Mutations in an antibody Fv against an actinomycete antibiotic biosynthesis monooxygenase

An arginine stood out at this site on the Actinomycetes antibiotic biosynthesis monooxygenase, offering a charged, hydrogen-bonding side chain amid many alanines and prolines. The structures described here were modelled, and every reported effect came from a computed assessment of the interface rather than from measurement.

Target sequence: MSIVTVLDITFIADKAEEALGLFDDILVATRAFEGCEGVDVLVQQDDKTRVLVIERWASIEADTAYRAWRASEGPSPLAAYIAAAPTVRFFDPR

Starting Fv: VH: EVKLLESGGGLVQPGGSLKLSCAASGFTFSDHWMNWVRQAPGKGLEWIGEIKPDSTEINYTPSLKDKFIISRDNAKNTLYLQMIKVRSEDTALYYCVRFYDKKGYLESWGQGTLVTVSA VL: QAVVTQESALTTSPGETVTLTCRSSTGNVFYLFPLNWVQEKPDHLFTGLIGGVSKRLPGVPARFSGSLIGDKAALTITGAQTEDEAIYFCALEQVGSWVFGGGTKLTVL

Folding the sequences together gives this model.
Amino acid sequence: MSIVTVLDITFIADKAEEALGLFDDILVATRAFEGCEGVDVLVQQDDKTRVLVIERWASIEADTAYRAWRASEGPSPLAAYIAAAPTVRFFDPR
Amino acid sequence: EVKLLESGGGLVQPGGSLKLSCAASGFTFSDHWMNWVRQAPGKGLEWIGEIKPDSTEINYTPSLKDKFIISRDNAKNTLYLQMIKVRSEDTALYYCVRFYDKKGYLESWGQGTLVTVSA
Amino acid sequence: QAVVTQESALTTSPGETVTLTCRSSTGNVFYLFPLNWVQEKPDHLFTGLIGGVSKRLPGVPARFSGSLIGDKAALTITGAQTEDEAIYFCALEQVGSWVFGGGTKLTVL
């Protein structure tokens, strides 16, 4: 059963462009990971520090394997650019 | 072999001050972020704060920021915790903690030093 | 301000497999911010067990493993031993500070 995860991030104001560039590099491996069906990065129109990352996964097992793999690499280099605690939520596609 | 030895605990009256020490050996102390963590009797763990190897960055749990001062002396391989205007809820075991790598996972813990705040 | 939630107590028997869980109110953010598992044995003996969800730290027995199950981090002890009776804490770093769960008391009977 496919799922969608939504990552809600606020970047540090003077570092948001650099963070998005780094994120583009990180997402190369994400999009290539088994079970990833696509990733969209949405930047809020009236606040360029607010970003939603929409990830489509073929299954919860694929999503879990991806997150476990990233966690095994240690602290994400993206973490230094984050201004507030991010959230991750799971959604069923309709 | 990593060793962390806390000292300086004891009985202190409310409103008093106390400075705790943590002597480190078995690793290159000046390369590592260091942490203080406490555990009140019958309670869980509370992270107090961390200090960068060169002391240029010190982070605290927000609610504890005005109660503690973390410092270090790399020449003496020693981490410090200055406690200010202590209260009864500050009674706890205080632990010195090292990350697994330079800044990463909470790995090595000292034995703790007991601070008792009592009239 | 994440709230980290753990079972308060679990009971198992020698040789059994037991799984402890840890959940953050912010959801499964553990791939961005490292999650640790720490063991407290009697007389306040603390040792780091797992970092980064699944990385076993040096000297930790192979029966301890870390994983993700849905929106939770999990610590599994495969073939529990009587010396594994302890309190297990998970710890989450978020934006320059660390938050511990309340700890799970594991009893091995």

Numbering ran sequentially along each chain, without an antibody numbering scheme. Binder residues are marked VH or VL.

That arginine, target Arg67, lay in a helix and formed a hydrogen bond with VL Tyr31. The site also included a loop spanning target Gly74 to Pro86 and the strand that followed it. VL made the starting contacts, chiefly through CDR-L1. Each trial was compared with the baseline, meaning the best design up to that point.

1. The first trial put leucine in place of VL Phe30, a CDR-L1 residue that only grazed target Ala71. The result was a predicted loss, and the baseline stood. The mutant could not be placed on the target with confidence. So faint a contact did not explain the loss, though the aromatic ring may have helped shape its own loop.

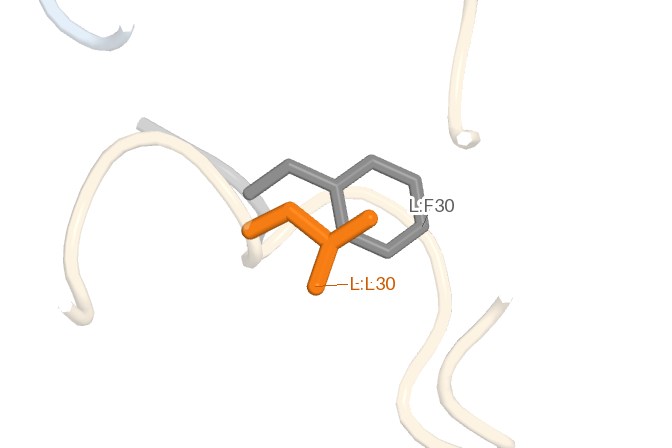
Leucine in place of VL Phe30, with no target residue near enough to draw; close-ups show the old side chain in gray, the new one in orange and target residues in blue. Here and below, any dashes link polar atoms that lie close in one sampled model; the description keeps to bonds found in a majority of the models.

2. Phenylalanine went in place of VL Leu57, in CDR-L2, which had no consistent contact with the target. This mutation was expected to hurt and was dropped. No reliable complex emerged, and the contacts offered no explanation.

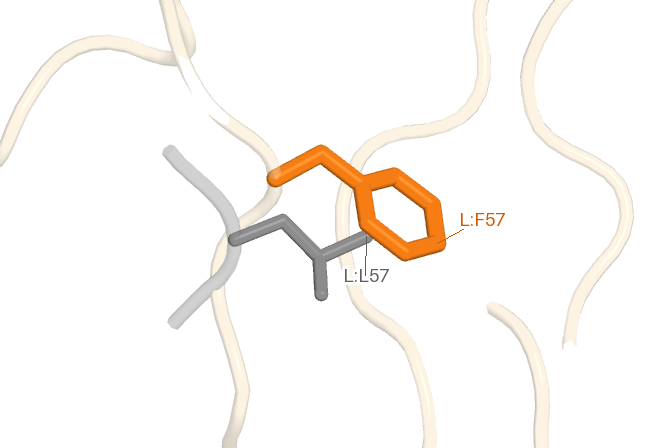
Phenylalanine in place of VL Leu57, with no target residue within drawing range.

3. In CDR-L3, VL Val95 rested against target Ala83 and Ala84. Alanine in place of this valine was predicted to be harmful, so valine stayed. The mutant's position on the target was uncertain. Two alanines offer only a shallow nonpolar surface, and the shorter side chain probably could not reach across to cover it.

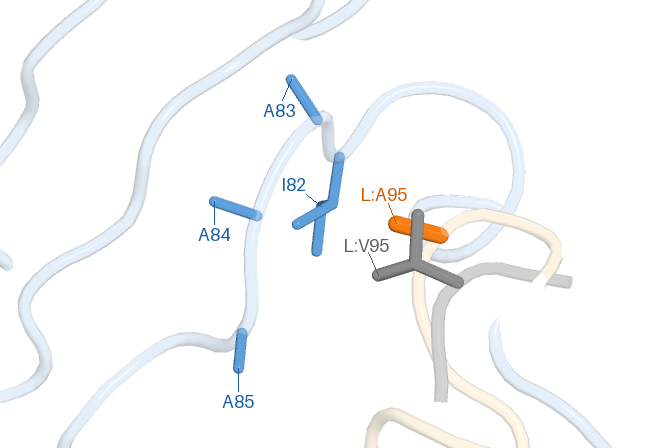
Alanine in place of VL Val95, beside target Ile82, Ala83, Ala84 and Ala85.

4. Glycine was tried in place of VL Leu32, a CDR-L1 residue that touched target Leu7 and shared a main-chain hydrogen bond with target Ser76. It gave a predicted loss and was not kept. The model settled on no dependable arrangement. Glycine can still make that hydrogen bond, but its flexibility and lack of a side chain may have loosened the loop that presented it.

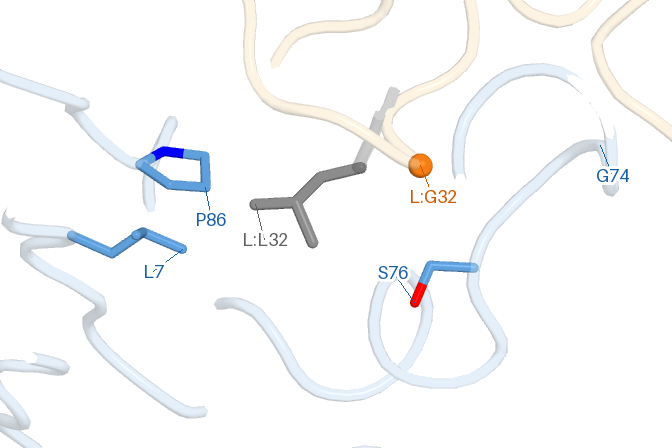
Glycine in place of VL Leu32, with target Leu7, Gly74, Ser76 and Pro86.

5. VL Thr26, in CDR-L1, lay against target Thr87 and hydrogen-bonded to target Val88, backbone to backbone. Isoleucine in place of Thr26 was expected to hurt, leaving the baseline unchanged. No trustworthy binding geometry was found. Isoleucine kept the branched shape but exchanged a hydroxyl for more hydrocarbon, which perhaps fitted poorly so close to the target's strand.

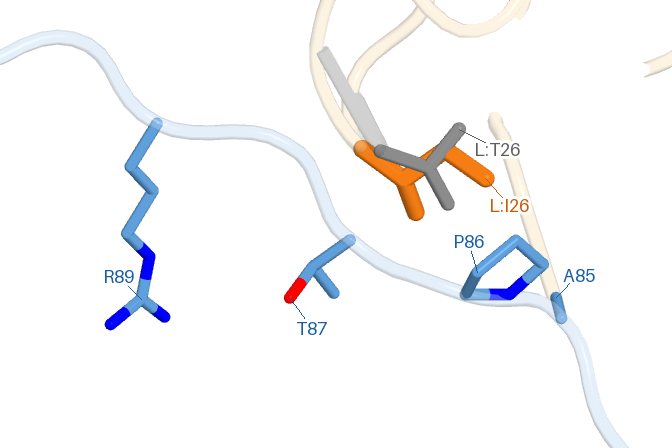
Isoleucine in place of VL Thr26, near target Ala85, Pro86, Thr87 and Arg89.

6. Next came leucine in place of VL Gly27, a CDR-L1 residue that just brushed target Val88. The mutation was predicted to be harmful and was set aside. The complex could not be modelled reliably. There may have been little room for a side chain, or the loop may have needed a backbone bend that glycine adopts most easily.

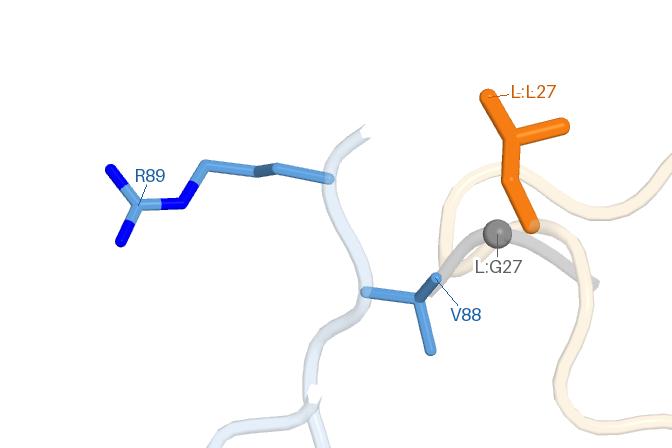
Leucine in place of VL Gly27, next to target Val88 and Arg89.

7. Proline was put in place of VL Thr26, the residue that met target Thr87 and paired with the backbone of target Val88. A predicted loss followed, and threonine remained. The mutant's placement was again unresolved. Proline has no amide hydrogen and restricts the backbone, so it may have disturbed the pairing. Like isoleucine, it also removed the hydroxyl, suggesting that a small polar residue suited this position.

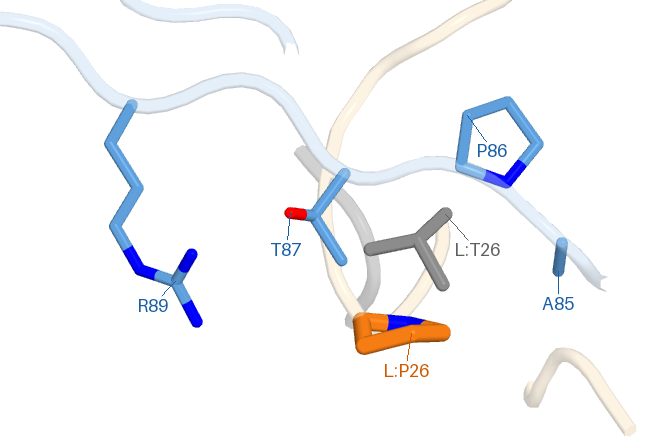
Proline in place of VL Thr26, with target Ala85, Pro86, Thr87 and Arg89.

8. VL Val29, in CDR-L1, contacted target Pro86, Thr87 and Val88. Threonine in place of Val29 produced a predicted gain and entered the baseline. It touched the same target residues, so the contacts alone did not explain the improvement. Threonine has nearly the shape of valine, with a hydroxyl for one methyl, and may have kept the fit while better suiting the polar backbone nearby.

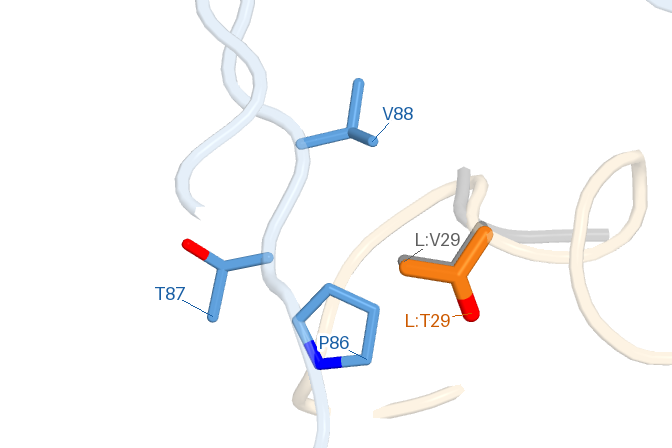
Threonine in place of VL Val29, alongside target Pro86, Thr87 and Val88.

9. Valine went in place of VL Pro34, a CDR-L1 residue lying against target Pro75. This was expected to help and was carried forward with VL Thr29. The valine still met Pro75, while VL Leu32 lost touch with target Leu7, so that contact was apparently dispensable. Removing the proline ring may have let the loop settle differently while preserving a nonpolar partner for Pro75.

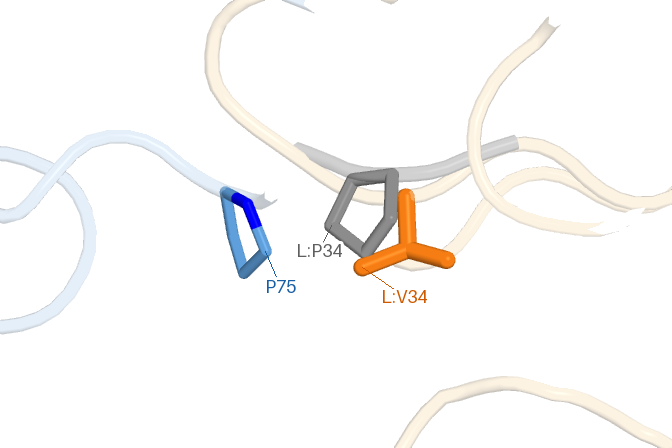
Valine in place of VL Pro34, beside target Pro75.

10. In this baseline, VL Leu32 retained its main-chain hydrogen bond to target Ser76. Phenylalanine in place of Leu32 brought a large predicted loss and was discarded. The ring reached target Leu7, Ser76, Leu78, Ile82 and Pro86, but the hydrogen bond disappeared. So did a backbone hydrogen bond between VL Ser25 and target Arg89, along with the contacts of VL Thr26 with target Thr87 and VL Thr29 with target Pro86. The ring probably gained its hydrophobic contacts by shifting CDR-L1 away from the strand. Taken with the glycine result, this pointed to a side chain of intermediate size.

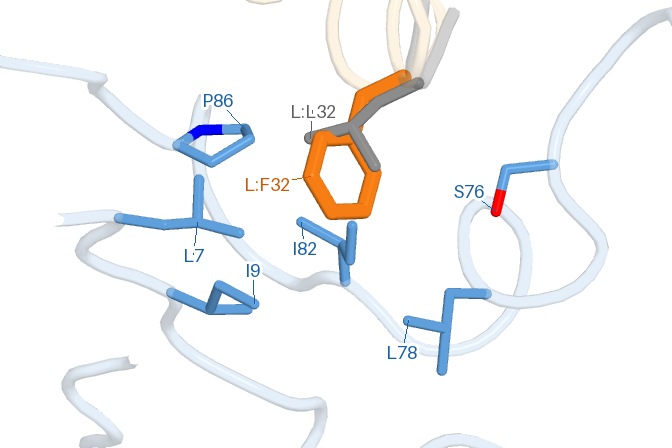
Phenylalanine in place of VL Leu32, among target Leu7, Ile9, Ser76, Leu78, Ile82 and Pro86.

11. Proline was tried in place of VL Tyr31, which hydrogen-bonded to target Arg67 and by now lay against Arg67, Arg70 and Ala71 of the helix. It was predicted to be very harmful, and tyrosine was retained. No credible complex was obtained. Tyrosine offers both a polar hydroxyl and a flat ring for arginine side chains to rest on. Proline supplied neither and may also have distorted CDR-L1.

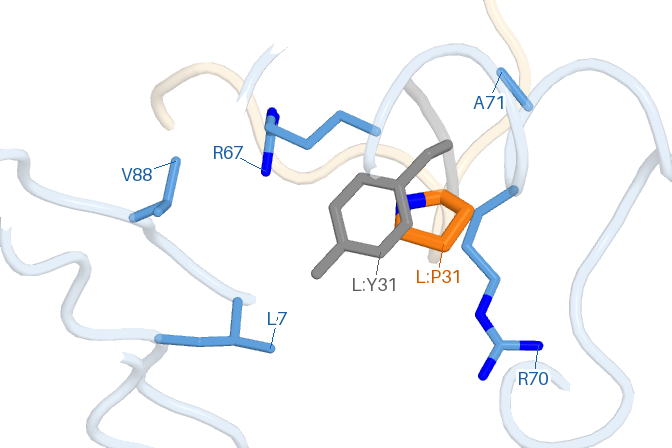
Proline in place of VL Tyr31, with target Leu7, Arg67, Arg70, Ala71 and Val88.

12. VL Val53, in CDR-L2, sat against target Ala71. Tyrosine in place of Val53 was expected to hurt badly and was not adopted. The model could not position this Fv with any certainty. Alanine allows a close approach to a helix, and a gap that suited valine was probably too tight for a phenol ring.

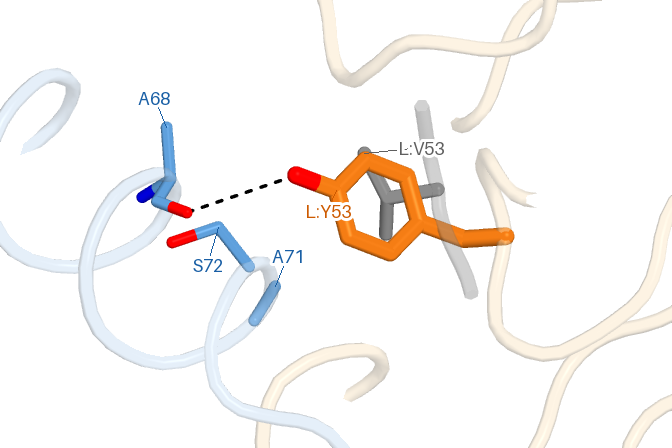
Tyrosine in place of VL Val53, near target Ala68, Ala71 and Ser72.

13. Methionine was put in place of VL Phe33, a CDR-L1 residue nestled against target Ala79, Ile82 and Pro86. The predicted loss was large, so the baseline held. The mutant had no well-defined placement. Although methionine is also hydrophobic, its flexible chain probably could not reproduce the broad, rigid surface that the ring presented to this patch.

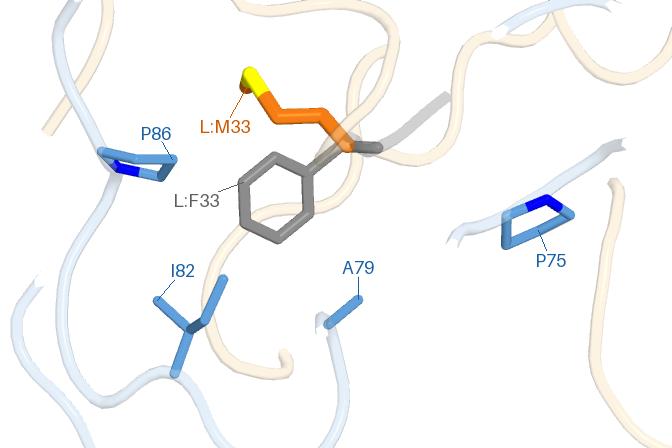
Methionine in place of VL Phe33, with target Pro75, Ala79, Ile82 and Pro86.

14. In CDR-H3, VH Gly104 made no lasting contact with the target. Tyrosine in place of Gly104 was predicted to be helpful and joined VL Thr29 and VL Val34 in the baseline. The new side chain lay against target Pro75, bringing VH into the interface. Aromatic rings pair well with proline rings, and this added contact was the likely source of the gain.

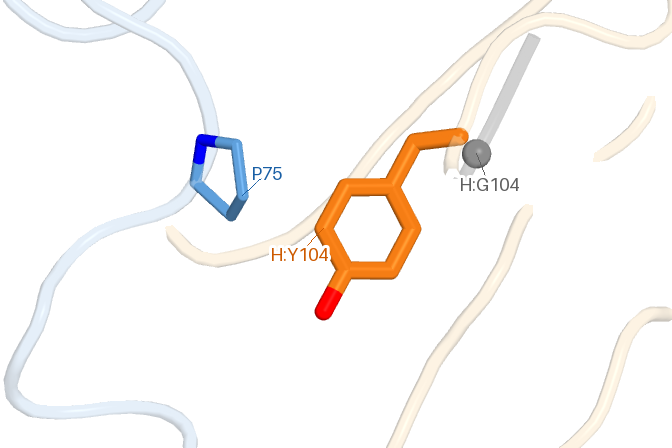
Tyrosine in place of VH Gly104, beside target Pro75.

15. Tyrosine was tested in place of VL Gly27, which now lightly touched target Val88 and Arg89. The outcome was a large predicted loss, and glycine stayed. No reliable model of the complex resulted. Since both leucine and tyrosine fared poorly here, the position probably needed glycine's small size or its backbone freedom.

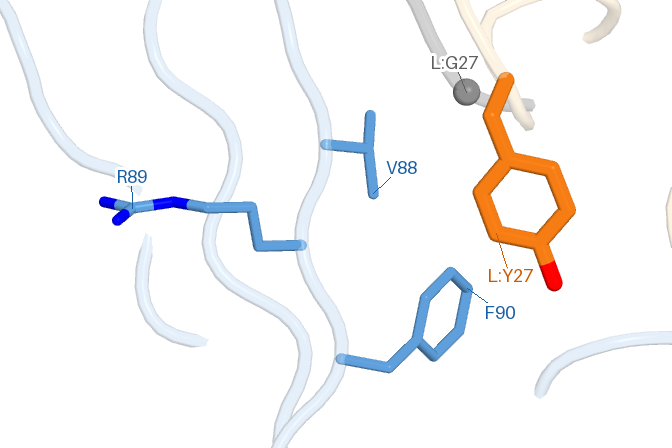
Tyrosine in place of VL Gly27, next to target Val88, Arg89 and Phe90.

The best design overall came from trial 14. It carried threonine in place of VL Val29, valine in place of VL Pro34 and tyrosine in place of VH Gly104. Its predicted gain over the start was large, and its interface was modelled with confidence.

Final Fv: VH: EVKLLESGGGLVQPGGSLKLSCAASGFTFSDHWMNWVRQAPGKGLEWIGEIKPDSTEINYTPSLKDKFIISRDNAKNTLYLQMIKVRSEDTALYYCVRFYDKKYYLESWGQGTLVTVSA VL: QAVVTQESALTTSPGETVTLTCRSSTGNTFYLFVLNWVQEKPDHLFTGLIGGVSKRLPGVPARFSGSLIGDKAALTITGAQTEDEAIYFCALEQVGSWVFGGGTKLTVL

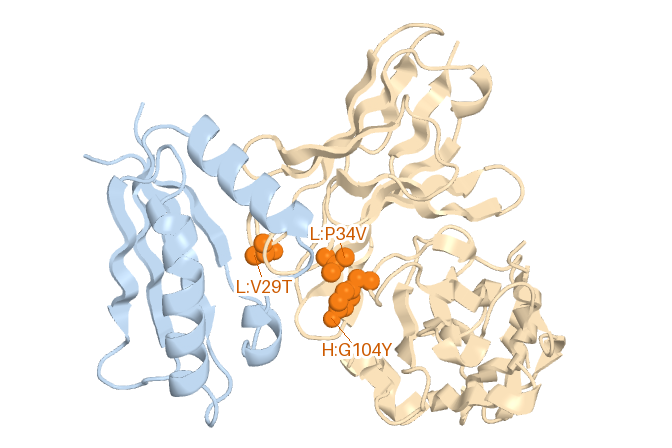
The whole final complex, with the target in pale blue, the binder in pale orange and side chains that differ from the start as orange spheres.

Against this target, the predictions favored a closely fitted CDR-L1 bridging strand, helix and loop. At the strand, they favored small residues: VL Thr26 pairing with the backbone of target Val88, glycine at VL 27, and VL Thr29 beside target Pro86. VL Ser25 added a hydrogen bond to target Arg89, and framework VL Asp71 touched target Phe90, though neither was varied. At the helix, they favored the ring and hydroxyl of VL Tyr31 for target Arg67 and Arg70, and compact VL Val53 against target Ala71. Framework VL Leu68, also unvaried, covered target Arg67 and Ala68.

Along the target's loop, the preferred partners were largely nonpolar: aromatic VL Phe33 for Ala79, Ile82 and Pro86, branched VL Val95 for Ala84, and VL Val34 with VH Tyr104 for Pro75. VL 32 did best as a mid-sized leucine, with its backbone bond to target Ser76 intact.

The predictions argued against bulky side chains at VL 27 and 53, glycine or phenylalanine at VL 32, isoleucine or proline at VL 26, and alanine at VL 95. They also disfavored giving up the rings at VL 30, 31 and 33, or adding one at VL 57. Extra hydrophobic contact was favored where it left the backbone hydrogen bonds of CDR-L1 in place.